A glycine set among the tyrosines of one helix marks this site on a transcriptional regulator from Sporosarcina. Lacking a side chain, it leaves room for a binder to approach the helix closely. The starting design is a 91-residue minibinder with three helices. All structures and outcomes here are computed, and none rests on a binding measurement.

Target sequence, possibly a single domain: MQTSTIEDTFEQIYIQLVKFSEKIQVIQNLSYRITGKLQEPLPKQWTAFNHFFNSGMYYHYRCQGYVECLLVTDAYSSDSINIWINELVYPAAENFTQAMMYFEQIESTADIIKLQEFATVKQQMKEFQQIAMLIIQYANQLNTTTPPFKM

Starting binder: MESERYERVEEKADNAENRKELLKVDMKTAERAKKNFEEFQKKRKEFKEAKKSGMDPEDLEELKEEFKEAFEDIFIDDRDEFRRRFRRLRR

The two are predicted to dock like this:
């Protein structure tokens, strides 16, 4: 059986990045509404979750833009791929891993778990994690210069 | 180590007078990245469609330059070195 070409691989990565963007936007919008409904001081875990989630978003859009540029220019060099991995994917993954860790700690706060939006965010976070793991898996398979990312 | 970054974030959250205001800064940065990315996607689609349809070379080159500028704008908040690397990829 023929293995996929680099172009086919980045087309699959692109499909996952588009799905990931949709999840990120839903989670961010709901999280902003939740934050607006909470009283100060915000729970520490909620604050940390949002900080790292927004930081991951920052890297994610750059990550997706880079892939979309590679798809149009067909410039799949080892250097360009490793820049994408080490400067964009892995920093995004680090931030999203921290966000997921803090999110798991939130479940003990009574006020936030009562919000309907929180139940929706919790469900969306499961799908978000699945897509993130797949994108990291692609990046780890393509990485030729550094240790693979461990979630 | 990840634990050291984790503790710094919690310390900042503890010391903040208004945690909502701290998160507004994070959100604003992420939203600017999103907006720049969306503008890039628009230019990418225009360039891709024009290339596929066989647009006149002079017009296609103009769209290519607009696409490259929009790509650079994604990274306008990044370090100068990162911008130089993406410029070389444009060639």

Each candidate carries one substitution in the binder and is compared with the parent, the best design up to that point.

## Candidate 1: F47P

F47P, in helix 2, is predicted to impair binding. Proline keeps the phenylalanine's contact with target V72, but far away, binder K20 loses its hydrogen bonds to the backbone of target T35 and L38. Proline has no amide hydrogen to donate and tends to bend helices, so the cost may lie in the binder's shape.

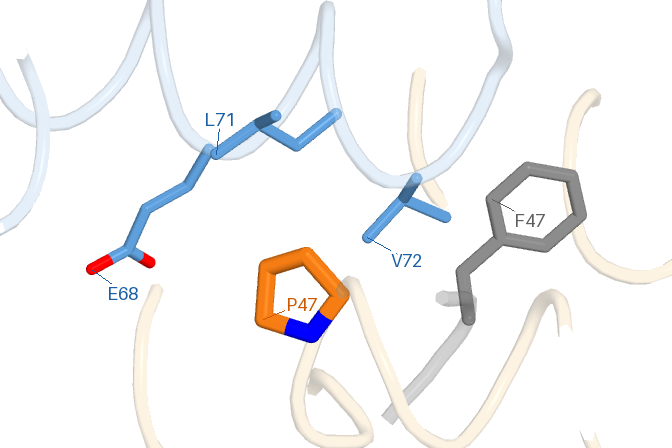
F47P near target E68, L71 and V72, with the old binder laid onto the new pose, the old side chain gray, the new one orange and target residues blue. The close-ups each come from a single predicted structure, whose polar contacts are dashed; the text follows the consensus of the predictions, so the two can differ.

## Candidate 2: L23D

Computed binding goes down with L23D. The leucine, early in helix 2, rests against target T47, N50 and H51. Aspartate reaches only N50, with which it forms a hydrogen bond. That bond probably cannot repay the lost nonpolar contact and the cost of partly shielding a charge from water.

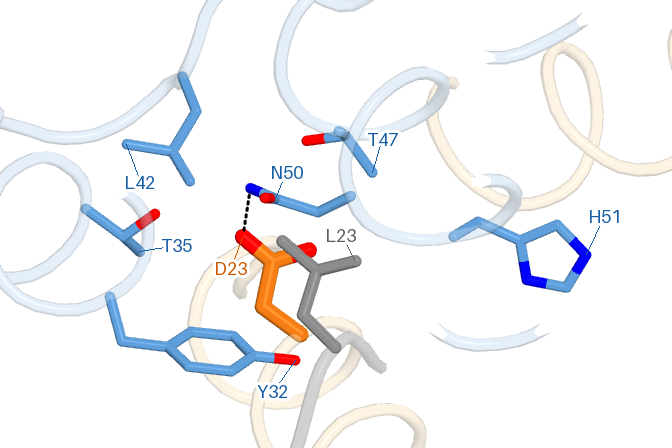
L23D with target Y32, T35, L42, T47, N50 and H51.

## Candidate 3: Y6K

Y6K scores level with the parent, which stays in place. The helix 1 tyrosine lies against target Y102, whereas lysine finds no lasting partner. The contact between the rings appears to contribute little.

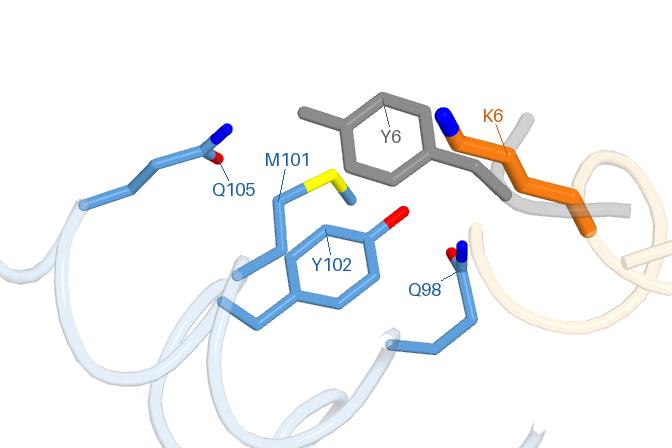
Y6K with target Q98, M101, Y102 and Q105.

## Candidate 4: D26L

D26L is expected to reduce affinity. The aspartate in helix 2 hydrogen-bonds to target H51 and also touches N54. Leucine keeps only a packing contact with H51, and neighboring binder L23 loses touch with that histidine. Either the missing polar contact or the greater nonpolar bulk could be responsible.

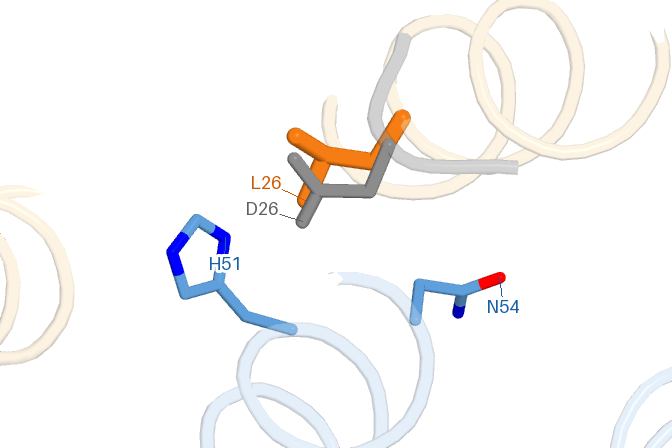
D26L with target H51 and N54.

## Candidate 5: D26A

D26A leaves computed binding about where it was and is not retained. Like leucine, alanine touches target H51 while giving up the hydrogen bond and the N54 contact. The bond therefore seems dispensable, and leucine's penalty more likely reflects a poor fit of its bulky side chain.

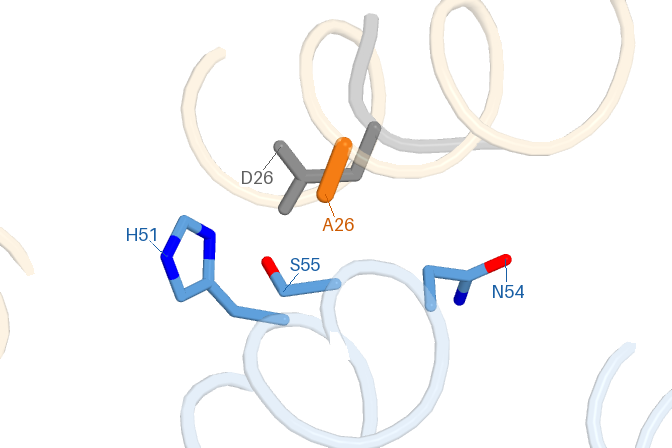
D26A with target H51, N54 and S55.

## Candidate 6: D26S

With D26S, predicted affinity is again essentially unchanged, so the aspartate remains. Serine touches both target H51 and N54, and its hydrogen bond goes to N54 in place of H51. Position 26 appears to accept small side chains whether they are charged, polar or nonpolar.

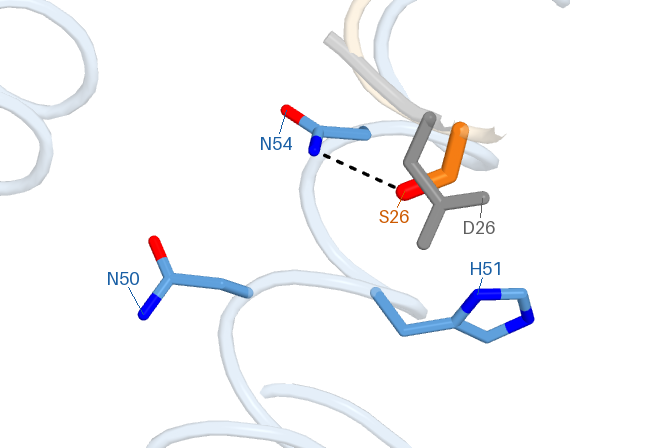
D26S with target N50, H51 and N54.

## Candidate 7: R5K

R5K is expected neither to help nor to hurt, and the parent stands. The helix 1 arginine forms a salt bridge with target E94, which lysine only grazes despite having the same charge. This pairing may be worth little because water competes well for charged groups at an interface's edge.

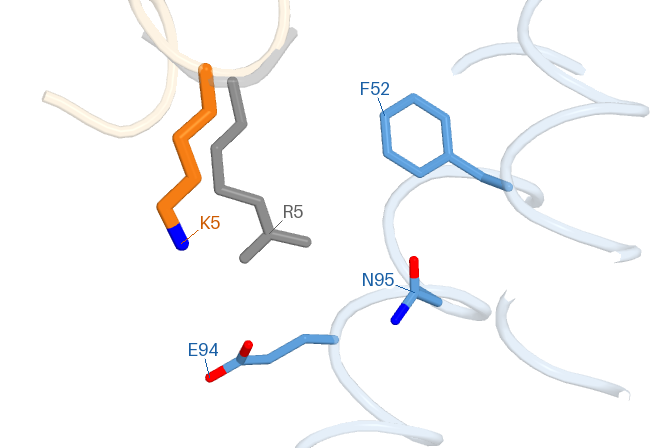
R5K with target F52, E94 and N95.

## Candidate 8: F75L

F75L, in helix 3, scores below the parent. Phenylalanine lies against target R62 and L88, and leucine keeps both while adding Y66. Nearby, however, binder I74 loses its packing with R62, and binder F40 separates from target E68 and C69. The broad ring may support the surrounding packing better than leucine does, even though it touches fewer target residues itself.

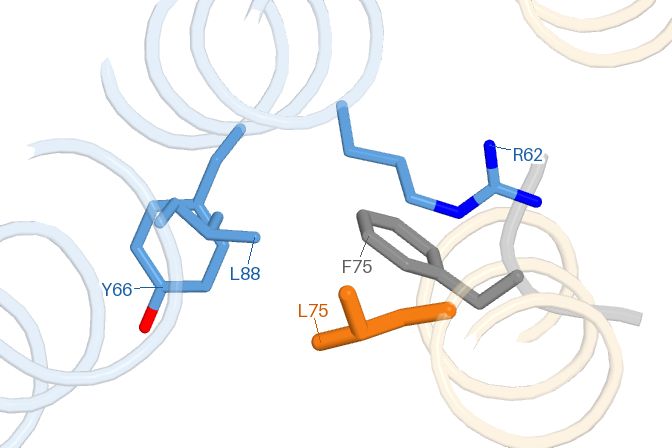
F75L with target R62, Y66 and L88.

## Candidate 9: A33L

A33L is predicted to weaken binding. The alanine, midway along helix 2, sits against target Y58, and leucine extends to Y61 as well. Meanwhile binder A30 comes away from target N54 and M57, and binder L23 from H51. The larger side chain seems to act as a wedge where alanine lets the helix lie close.

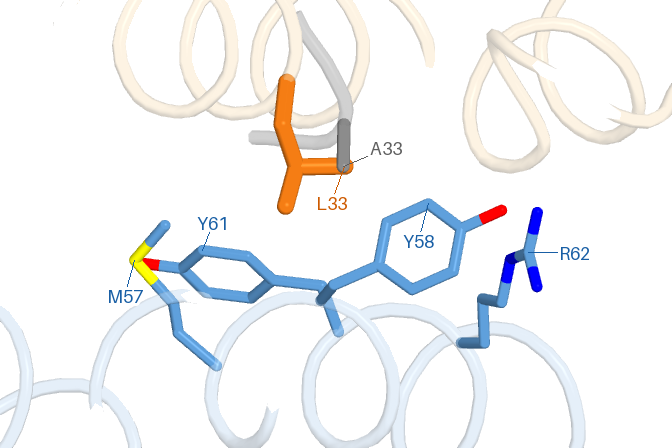
A33L with target M57, Y58, Y61 and R62.

## Candidate 10: L23I

L23I is expected to enhance affinity and becomes the new parent. Isoleucine keeps leucine's contacts with target T47 and N50 and exchanges H51 for T35. Elsewhere, binder Y6 gains contacts with target F52, E94 and Q98, while binder K20 loses its hydrogen bond to the T35 backbone. The two side chains are equal in size and similarly nonpolar, so isoleucine's branch near the backbone may simply fit this surface better.

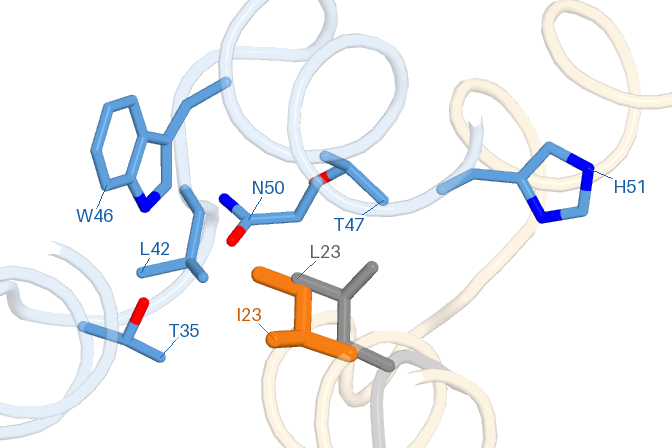
L23I with target T35, L42, W46, T47, N50 and H51.

## Candidate 11: I23Q

Computed binding drops sharply with I23Q. Glutamine abandons isoleucine's contacts with target T47 and N50 and only brushes T35. Binder A13 also leaves target T47, and the backbone of binder R19 loses its hydrogen bond to target E40. As with aspartate, a polar group seems a poor replacement for nonpolar packing here.

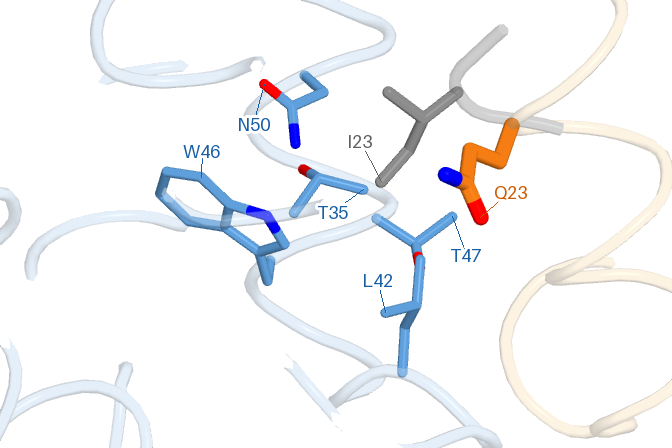
I23Q with target T35, L42, W46, T47 and N50.

## Candidate 12: D14E

D14E makes no clear difference to predicted binding and is set aside. The helix 1 aspartate both touches target K44 and forms a salt bridge with it, and the longer glutamate preserves the bridge. Either acid appears adequate, perhaps because the flexible lysine can adjust its reach.

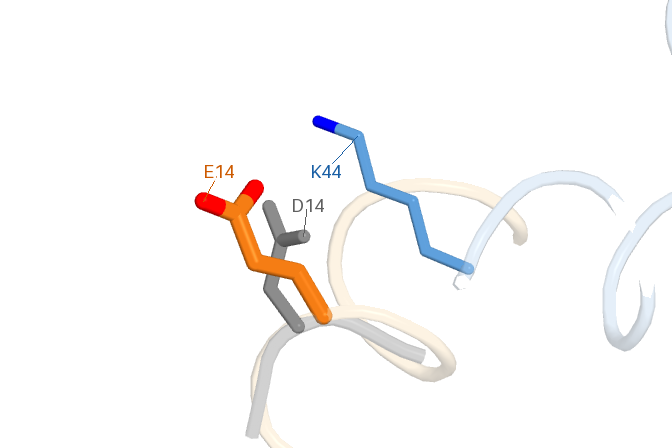
D14E with target K44.

## Candidate 13: I23F

I23F is expected to hurt binding. Phenylalanine retains target T35 and N50 and reaches Y32, but gives up T47. In helix 1, binder V9 and A13 lose target A48 and T47, respectively. Nonpolar character alone is evidently insufficient, and the ring may be too large for the neighboring residues to stay seated.

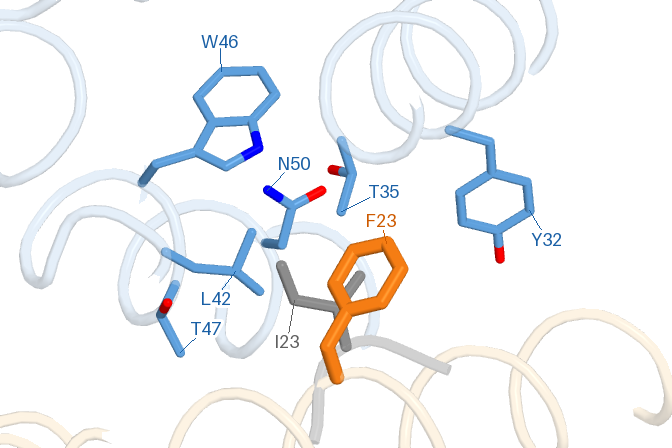
I23F with target Y32, T35, L42, W46, T47 and N50.

## Candidate 14: Y6K

Y6K, now made alongside I23, scores about the same as the parent and is not kept. Here the tyrosine touches target F52, E94 and Q98 and hydrogen-bonds to E94, while lysine merely skims F52, Q98, M101 and Y102. Since these tyrosine contacts can go at no evident cost, they are unlikely to explain the predicted benefit of L23I.

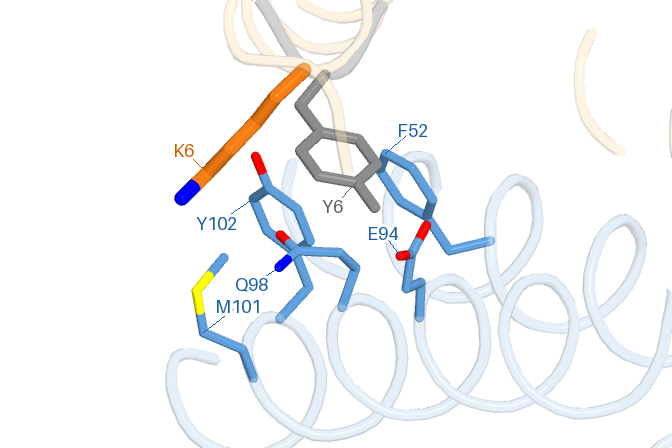
Y6K with target F52, E94, Q98, M101 and Y102.

## Candidate 15: E17N

Computed binding holds steady with E17N, so the parent is unchanged. This residue lies in the loop between helices 1 and 2, and both glutamate and asparagine make only glancing contact with target E40. Removing a negative charge near another could relieve repulsion, but any such effect appears negligible here.

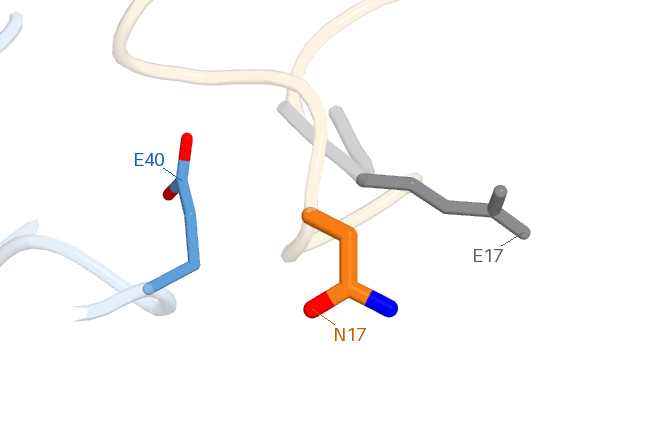
E17N with target E40.

## Candidate 16: F40L

F40L is predicted to improve binding and is carried forward with I23. The helix 2 phenylalanine covers target G65, E68 and C69, whereas leucine touches only G65. The binder also shifts on the target: its K20 regains the hydrogen bond to the target T35 backbone, and its R19 settles against target T47. A smaller side chain opposite the glycine may let the whole binder seat better, though the local contacts alone do not explain the gain.

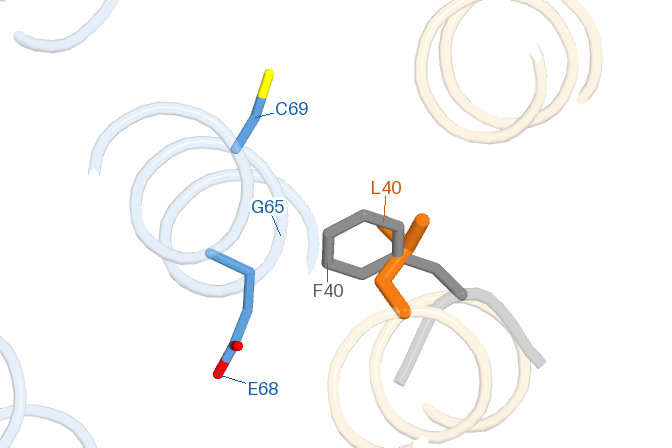
F40L with target G65, E68 and C69.

## Candidate 17: I23R

I23R scores far below the parent. In the parent's pose, isoleucine touches only target N50. With arginine the binder moves again, and the backbone at position 23 hydrogen-bonds to target S55. Binder R19 loses its hydrogen bonds to target E40 and L42. The long, charged side chain probably cannot be accommodated without pulling this end of helix 2 off the target loop.

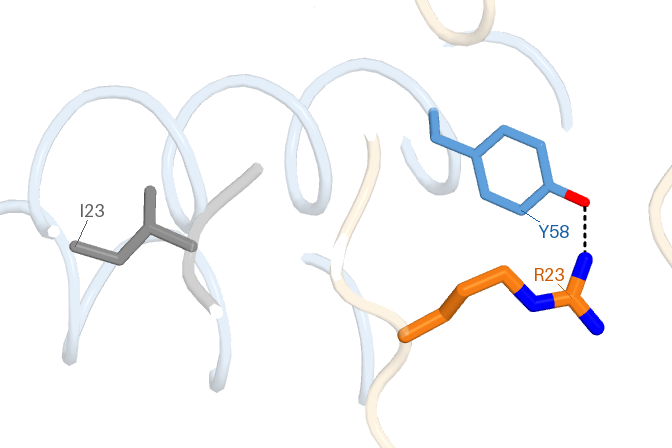
I23R with target Y58, the old binder laid onto the new pose.

## Candidate 18: F37Q

F37Q has no appreciable effect on predicted affinity and is not adopted. The helix 2 phenylalanine lies across target Y61, Q64 and E68. Glutamine maintains the Y61 and Q64 contacts and forms a hydrogen bond with E68. This partly polar patch seems to accept an amide as readily as a ring.

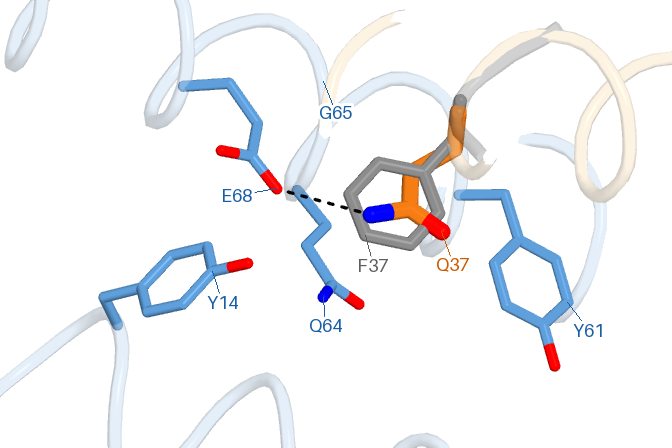
F37Q with target Y14, Y61, Q64, G65 and E68.

## Final design

The best design is candidate 16, which carries L23I/F40L. It scores above the starting binder, and its interface is predicted with confidence.

Final binder: MESERYERVEEKADNAENRKELIKVDMKTAERAKKNFEELQKKRKEFKEAKKSGMDPEDLEELKEEFKEAFEDIFIDDRDEFRRRFRRLRR

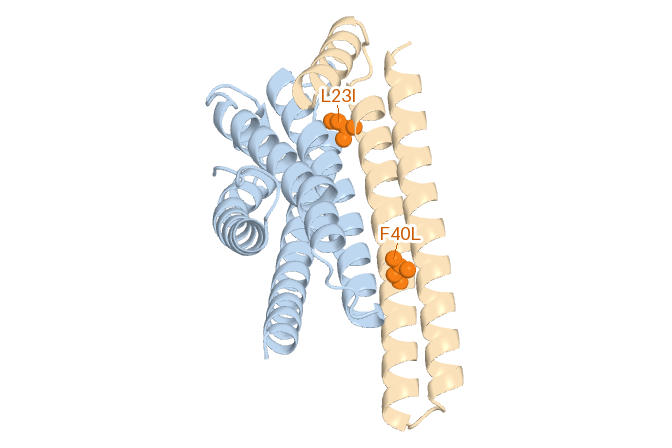
The final complex, with the target pale blue, the binder pale orange and the side chains that differ from the start shown as orange spheres.

## What the predictions favor

Helix 2 carries most of the modelled interface. At its start, binder R19 and K20 hydrogen-bond to the target around T35, L38, E40 and L42. Further along, binder K34, Q41 and R44 make polar contacts with target Q25, Y14 and E68, respectively. From helix 3, binder F67 and F71 cover the surface around target C69. None of these binder residues was varied, so their importance is inferred from the structure alone.

Among the binder positions tested, 23 is the most sensitive. Beside target N50, the predictions favor a medium-sized aliphatic side chain, with isoleucine ahead of leucine. Aspartate and phenylalanine are disfavored, and glutamine and arginine strongly so. They also favor small residues where helix 2 runs close to the target: aspartate, serine or alanine at 26, facing H51, and alanine at 33, facing Y58. Leucine is best avoided at both.

The choice between ring and chain depends on location. Leucine is preferred to phenylalanine at binder position 40, opposite target G65, while the reverse holds at 75, against target R62 and L88. Phenylalanine is preferred to proline at 47, and either phenylalanine or glutamine serves at 37. Binder positions 5, 6, 14 and 17 tolerate the substitutions tried. Overall, the predictions favor side chains sized to keep their neighbors seated, and an added contact or hydrogen bond does not by itself improve computed binding.